Designing an antibody against ribosomal protein uL22

The target is large ribosomal subunit protein uL22 from Fokinia, possibly a single domain of it: MQNKIAVAKSAPIKTSAFKASLVLSLVRGLDVHAALLQLQFSRKKIAYDVHKLVRSAIANAEHNCNMDVDRLYISKILVNHAFYLKRFMPRAKGRANRIMKPFSRICLELSERQI

The starting antibody Fv, with heavy (HC) and light (LC) chains each numbered sequentially: VH: EVQLVQSGAEVKKPGSSVKVSCKASGYDLSFRRTHWVRQAPGQGLEWIGYIRIYTGAKKYAQKFQGRVTLTSDKSTSTAYMELSSLRSEDTAVYYCARVRSGELGFGVWGQGTTVTVSS VL: DIQMTQSPSSLSASVGDRVTITCRASEHIEGYFSWYQQKPGKVPKLLIYNAKYLAEGVPSRFSGSGSGTDFTLTISSLQPEDVATYYCQHGSDYPYTFGQGTRLEIK

Backbone model:
């Protein structure tokens, strides 16, 4: 018996890895339907992006991996730094004009529950 | 929380077809498989197949392959089961059912649709 | 296909009796096994999922056990409202199949 997993990765999201990790902790290990409910009622902006990623992963699991969507749970979810967006003031040499806006990428894996 | 509402009873002649609807309510119903199960009078339960409303992903029991067609309308969250070439032994109550969150058996059932096939 | 065979087909018992219904699968069952209660004129109701866990709202007098091919539903102290037909069901592989049912009556 092979352990099937379905993977989904997000586009870069404007957030720090730390702020994103707080939202990810809400759903790590949950049944995907419970996770979607948690994310729908979260007040954090990135919860919308995570919600979309979970839905994409469910579609991938069913369509490409032939997994049972009623048995899916988030077996792994993590965030990594993607890049910084650097801002520069071209006409003035002011203090602290280099603003680094972090972007992060979220990766999740769905697995089927084993009982 | 989650409800499945089915279409009304049908009386059909042998050789015709019947199409039963199952409308789902609630937030996460589009992500669950909608299963079809029937029960002939005085008999037990028989699984027909499933469909996932949003994707159209489906599977049929071999016994019904070729006679059953499962379809869906994602805009109304409705699953449809069509059974063709009806025979008297297809007389049954037809249920739709789903897994309830956290419980990995059929925790949600429609009210049933009685289909009577009479000559 | 996996066949589910229940025993007995029917039984009568007195209020307060311990009732045991068995279900045997024709092959080893991995994962999803359930028990349902169906009262006359009503839709089936999930009692037990994953062989041993009570569904929401099910009285604690119901319990399930077993693994592999042999499964048991137990009612520790029969009550008048437990008159029903009971079905086992596997959901490990398609097609899902149900047992033929066990009709339970009060003496």
């Amino acid at each position: 018996m092979q352990n099937k997993i379905a993977v989904a990765k997000s586009a870069p999201i404007k957030t720090s890895a730390f702020k994103a990790s707080l939202v990810l902790s809400l759903v790590r290990g949950l049944d995907v339907h419970a996770a979607l409910l948690q994310l729908q009622f979260s007040r954090k902006k990135i919860a919308y992006d995570v919600h979309k990623l979970v839905r994409s992963a469910i579609a991938n699991a069913e369509h490409n991996c032939n997994m049972d969507v009623d048995r899916l749970y988030i077996s792994k979810i993590l965030v990594n730094h993607a890049f910084y967006l650097k801002r520069f003031m071209p006409r003035a040499k002011g203090r602290a004009n280099r603003i680094m806006k972090p972007f992060s990428r979220i990766c999740l894996e769905l697995s089927e529950r084993q009982i | 929380e989650v409800q499945l509402v089915q279409s009304g009873a049908e009386v059909k002649k042998p050789g015709s077809s019947v199409k039963v609807s199952c409308k789902a309510s609630g937030y996460d119903l589009s992500f669950r498989r909608t299963h079809w199960v029937r029960q002939a009078p005085g008999q037990g339960l028989e699984w027909i197949g499933y469909i996932r409303i949003y994707t159209g992903a489906k599977k049929y029991a071999q016994k019904f392959q070729g006679r059953v067609t499962l379809t869906s309308d994602k805009s109304t969250s409705t699953a449809y089961m069509e059974l063709s070439s009806l025979r008297s032994e297809d007389t049954a109550v037809y249920y739709c059912a789903r897994v309830r969150s956290g419980e990995l058996g059929f925790g949600v059932w429609g009210q049933g649709t009685t289909v009577t096939v009479s000559s | 296909d996996i066949q589910m065979t229940q025993s007995p087909s029917s039984l009568s018992a007195s209020v307060g009796d311990r009732v045991t219904i068995t279900c045997r699968a024709s092959e080893h069952i991995e994962g999803y096994f359930s028990w349902y209660q169906q009262k006359p004129g009503k839709v089936p109701k999930l009692l037990i999922y994953n062989a041993k866990y009570l569904a929401e709202g099910v009285p604690s007098r119901f319990s399930g056990s077993g693994s592999g091919t042999d499964f048991t539903l137990t009612i520790s102290s029969l009550q008048p409202e437990d008159v029903a037909t009971y079905y086992c069901q596997h959901g490990s592989d398609y097609p899902y199949t149900f047992g033929q049912g066990t009709r339970l009556e009060i003496k």

All structures and binding changes here are computer predictions, not laboratory measurements.

1. What do HC D28T/G102E and LC Y32W do to the starting baseline? The variant is expected to be a much weaker binder. In the baseline, LC Tyr32 in CDR-L1 rests against target Arg71 and hydrogen bonds to the backbone of target Arg113, while HC Asp28 and HC Gly102 have no lasting contacts. The variant cannot be placed reliably on the target, and no single replacement can be blamed.

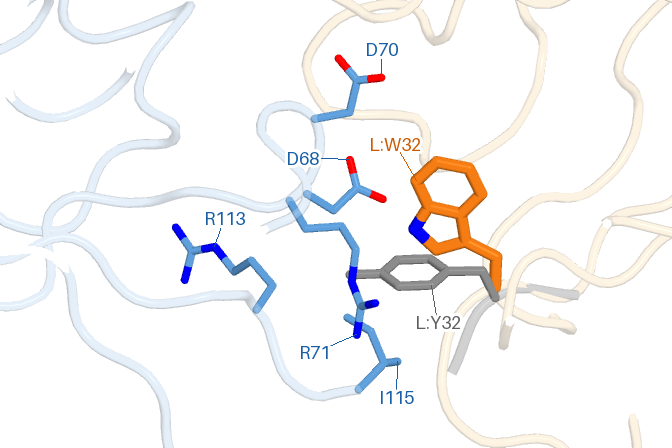
LC Y32W, overlaid on the earlier design's pose near target Arg71, Arg113 and Ile115, with the old side chain gray, the new one orange and target residues blue. Dashes in these pictures mark polar contacts in a single prediction; the description keeps to bonds found in a majority of the models.

2. How does HC D28T/F31L/R32N, all in CDR-H1, fare? The modelled interaction gets far weaker. HC Phe31 normally packs against target Leu36 and Arg55, and HC Arg32 lies against target His33 while forming salt bridges with Asp31 and Asp70. The variant has no dependable binding position. Losing the aromatic ring, the positive charge or both could be responsible.

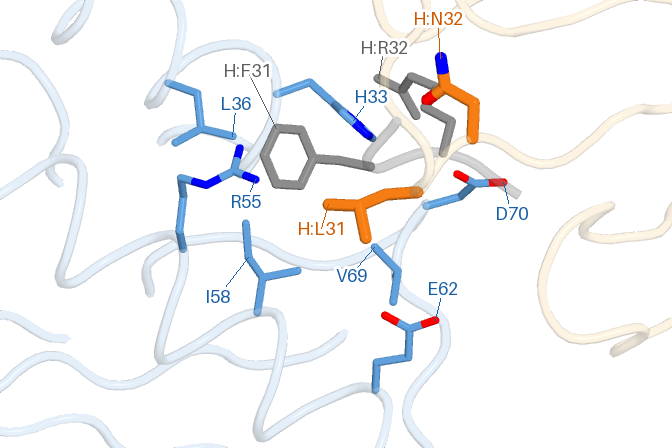
HC F31L/R32N with target His33, Leu36, Arg55 and Asp70.

3. What follows from HC R52K/V99T with LC S92V? Again, a much weaker binder is expected. In the baseline, HC Arg52 in CDR-H2 pairs with target Glu62 and touches Val69, HC Val99 in CDR-H3 leans on target Asp70, and LC Ser92 grazes target Arg71. The variant's placement is uncertain, so the effects cannot be separated.

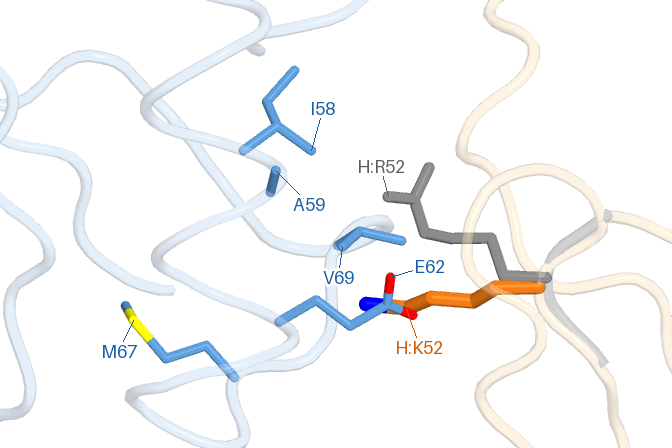
HC R52K, overlaid on the earlier design's pose near target Glu62 and Val69.

4. What does HC R32Q do alone? It makes the modelled interaction far weaker, and no convincing complex emerges. Glutamine can hydrogen bond but lacks the charge to form salt bridges with target Asp31 and Asp70. This suggests that arginine helps anchor the antibody on that acidic patch.

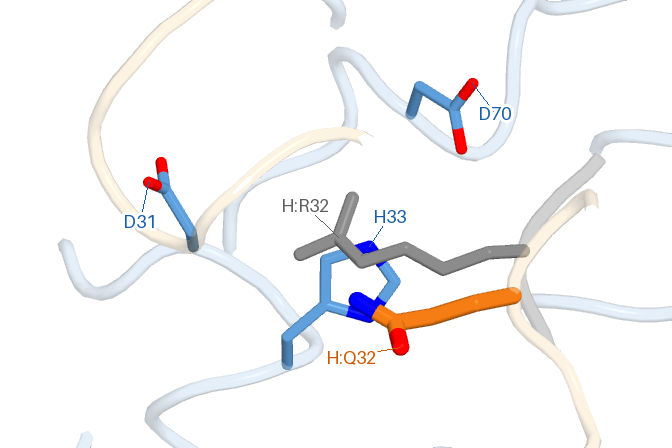
HC R32Q with target Asp31, His33 and Asp70.

5. And HC R52K alone? This too is expected to be a much weaker binder, with no trustworthy placement. Lysine keeps the charge that paired with target Glu62, so charge is evidently not sufficient here, and the contacts do not reveal why it fares so badly. This replacement could by itself account for trial 3.

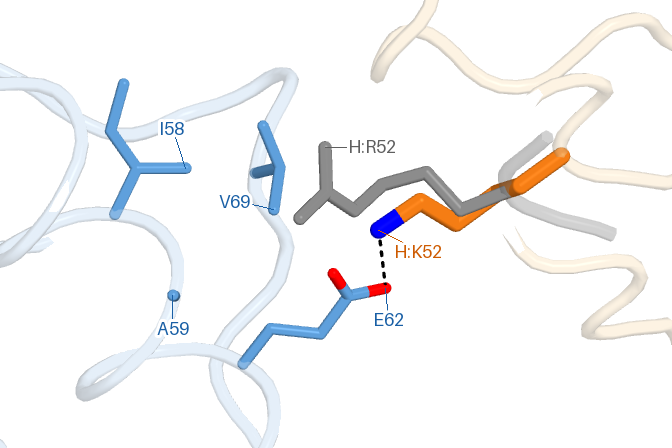
HC R52K with target Ile58, Ala59, Glu62 and Val69.

6. What comes of LC S92N in CDR-L3? The modelled interaction stays about the same. Asparagine, like serine, only brushes target Arg71, although HC Leu104 now packs against that residue. This peripheral position seems to accept either small polar side chain, and the baseline stands.

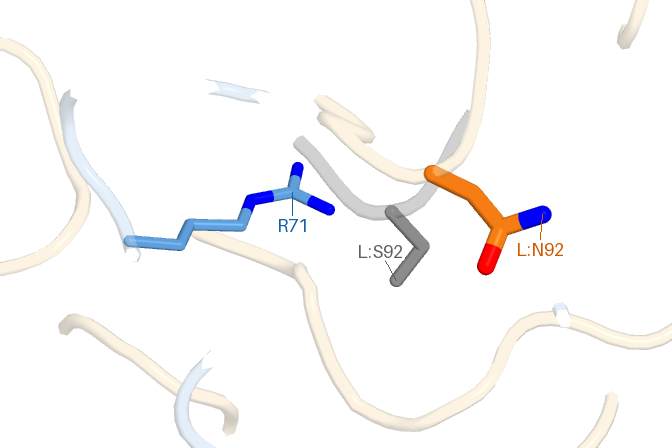
LC S92N beside target Arg71.

7. How does HC Y27H/R52H with LC Y94F compare? Predicted binding is essentially unchanged. HC His27 gives up tyrosine's packing and hydrogen bond with target Gln40, and HC His52 merely skims target Ile58, Glu62 and Val69. LC Phe94 loses a faint contact with target Asp68, and LC Tyr32 releases target Arg113. New contacts may compensate: HC Tyr50 hydrogen bonds to target Glu62, the HC Phe31 backbone bonds to target His33, and HC Thr55 meets target Ala59. The salt bridge from HC position 52 thus appears dispensable. The baseline is retained.

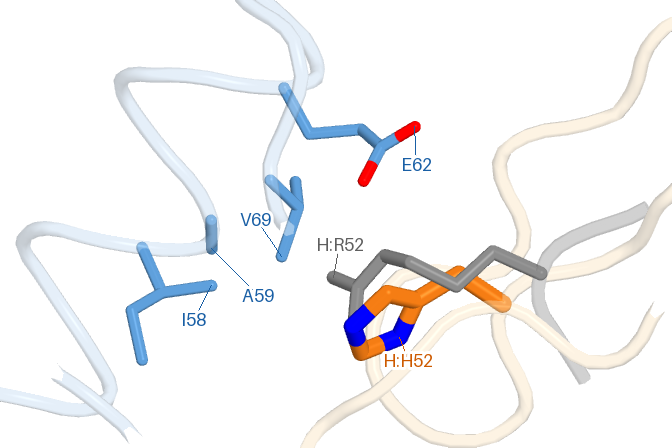
HC R52H with target Ile58, Glu62 and Val69.

8. What is the effect of HC Y27S/D28N/R32K? A far weaker binder is expected, and its position on the target is unresolved. Serine removes the ring that lay against target Gln40, and lysine lacks arginine's broad, flat group for engaging target Asp31, His33 and Asp70. HC Asp28 had no stable contact to lose. Keeping a positive charge at HC position 32 does not protect this combination.

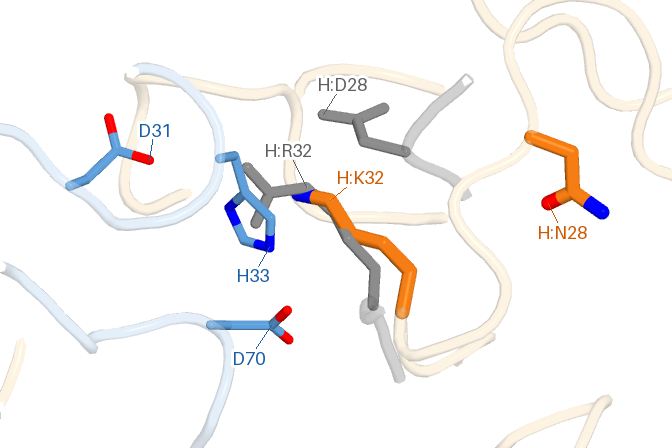
HC D28N/R32K with target Asp31, His33 and Asp70.

9. What happens with HC R52T? The modelled interaction gets much stronger, and this becomes the baseline. Threonine packs against target Glu62 and hydrogen bonds to it in place of the salt bridge. Nearby, HC Thr55 gains packing on target Ala59 and His63, plus a backbone hydrogen bond to His63. A short polar side chain probably lets CDR-H2 settle closer to this helix than arginine, lysine or histidine allows.

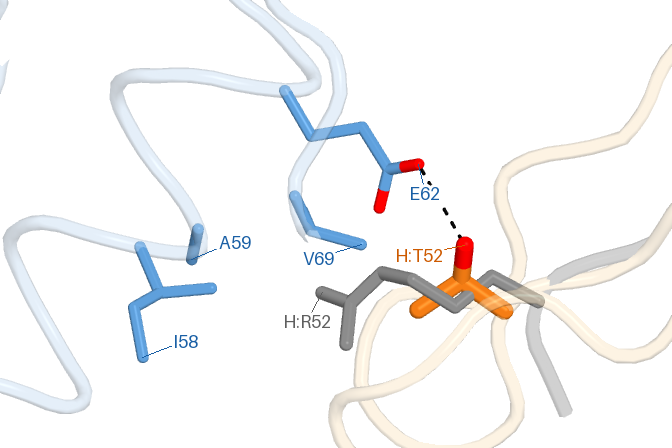
HC R52T with target Ala59, Glu62 and Val69.

10. Where does HC Y50I lead? The variant is expected to be a much weaker binder than the new baseline. Tyrosine only grazes target Glu62, and isoleucine has no persistent contact. The wider interface shifts, however: HC Thr55 loses target His63, and the LC Gly91 backbone loses its hydrogen bond to target Arg71. Fresh contacts with target His33, Asp68 and Asp70 do not make up for this. The tyrosine may support the surrounding loops.

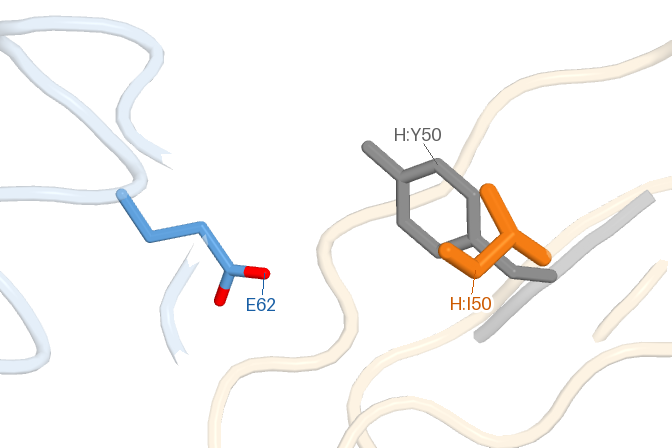
HC Y50I near target Glu62.

11. What do HC R33K/A57V and LC G91P bring? The modelled interaction gets stronger, and all three are carried forward. HC Arg33 formed salt bridges with target Glu62 and Asp68 and also contacted Met67, Val69 and Asp70; lysine concentrates on salt bridges with Asp68 and Asp70 in that acidic loop. The larger HC Val57 keeps alanine's contact with target Glu62 and reaches His63, against which HC Thr55 stops packing. LC Pro91 gives up the backbone hydrogen bond to target Arg71. Better charge pairing or added packing could explain the gain, but neither is isolated.

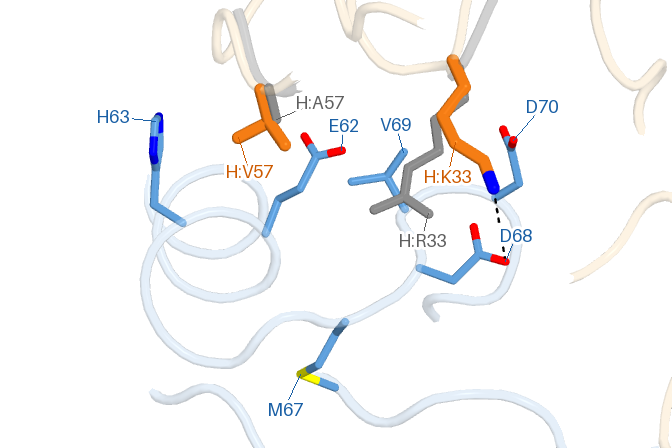
HC R33K/A57V with target Glu62, His63, Asp68 and Asp70.

12. How does HC Y27N/R32T/Y54Q turn out? It is expected to be a weaker binder, so the baseline stays. HC Asn27 hardly reaches target Gln40, whereas tyrosine packed against Gln40 and Phe41. HC Thr32 hydrogen bonds to target Asp70 but loses the salt bridge and the contact with His33. HC Gln54 drops tyrosine's packing on target Arg55. Each replacement sheds contact, and any could contribute.

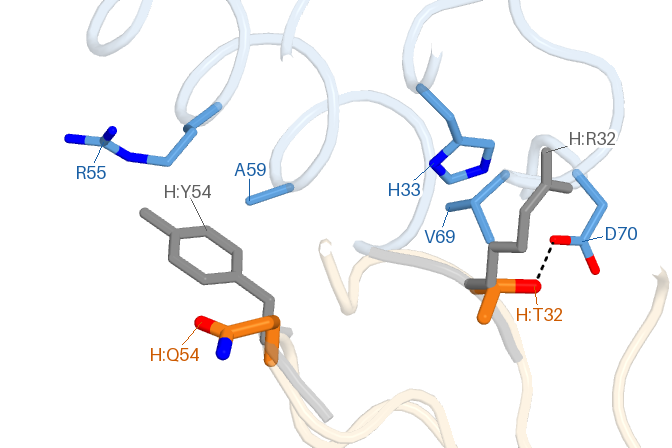
HC R32T/Y54Q with target His33, Arg55 and Asp70.

13. What results from HC D28T/L29S with LC Y32W? A stronger binder is expected, and it becomes the baseline. Unlike aspartate, HC Thr28 packs against target His33, Leu36 and Leu37, a largely nonpolar helical surface that plausibly suits an uncharged, methyl-bearing side chain. HC Ser29, like leucine, makes no regular contact. LC Trp32 covers target Arg71 and Ile115 as tyrosine did. The threonine is the most visible gain, though it is not tested alone. HC D28T and LC Y32W also appeared in trial 1, so that loss may reflect HC G102E or the earlier background.

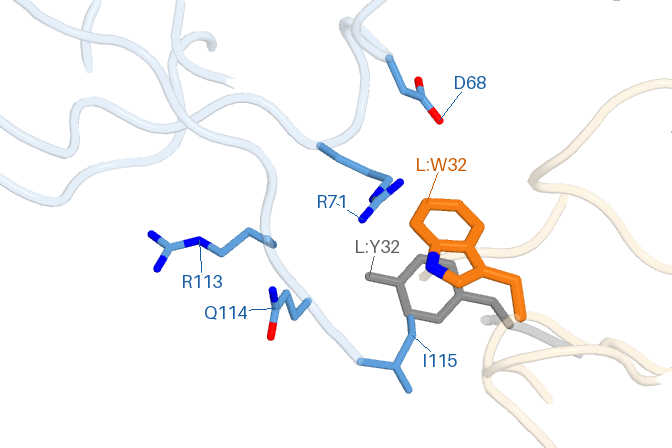
LC Y32W with target Arg71 and Ile115.

14. What does HC F31Y change? The modelled interaction holds roughly steady, and phenylalanine stays. Either ring packs against target Leu36, Arg55 and Ile58, and the backbone hydrogen bond to target His33 persists. The extra hydroxyl appears to add little.

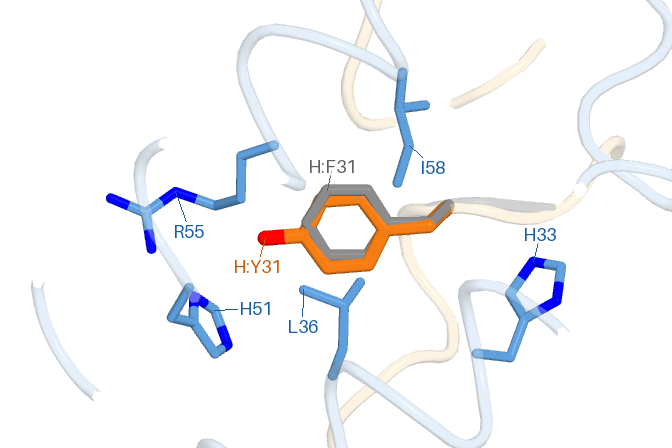
HC F31Y with target His33, Leu36, Arg55 and Ile58.

The best design comes from trial 13 and carries HC D28T/L29S/R33K/R52T/A57V and LC Y32W/G91P. It has a confidently predicted interface and is expected to be a much stronger binder than the start.

Its sequence is: VH: EVQLVQSGAEVKKPGSSVKVSCKASGYTSSFRKTHWVRQAPGQGLEWIGYITIYTGVKKYAQKFQGRVTLTSDKSTSTAYMELSSLRSEDTAVYYCARVRSGELGFGVWGQGTTVTVSS VL: DIQMTQSPSSLSASVGDRVTITCRASEHIEGWFSWYQQKPGKVPKLLIYNAKYLAEGVPSRFSGSGSGTDFTLTISSLQPEDVATYYCQHPSDYPYTFGQGTRLEIK

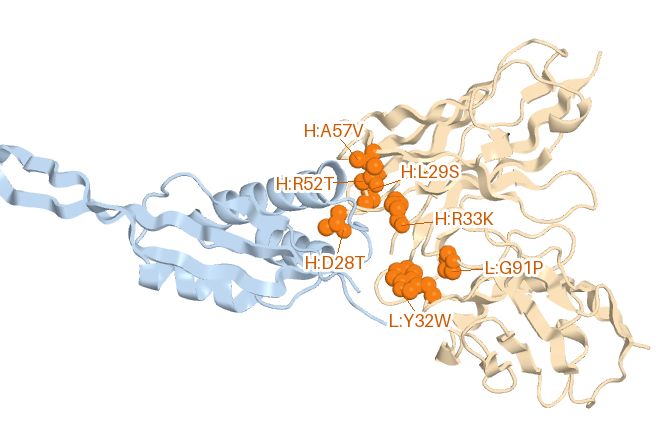
The final complex, with the target pale blue, the binder pale orange and side chains that differ from the start as orange spheres.

The predictions favor positive charges facing the target's acidic loop: HC Arg32 at Asp70 and HC Lys33 at Asp68, with HC Val99 packing against Asp70. On the target's helices they favor aromatic rings, with HC Tyr27 over Leu36, Leu37, Gln40 and His51, HC Phe31 or tyrosine over Leu36, Arg55 and Ile58, and HC Tyr54 against Arg55. Uncharged HC Thr28 fits beside target His33, Leu36 and Leu37. Around target Glu62 and His63, compact residues are preferred: HC Thr52 and Thr55 for hydrogen bonds and HC Val57 for packing. An aromatic residue at LC position 32 covers target Arg71 and Ile115.

The predictions argue against replacing HC Arg32, since every variant lacking it fares worse, and against swapping HC Tyr50 for isoleucine despite its scant direct contact. They also disfavor a long basic side chain at HC position 52, where a short hydrogen-bonding one serves target Glu62 better.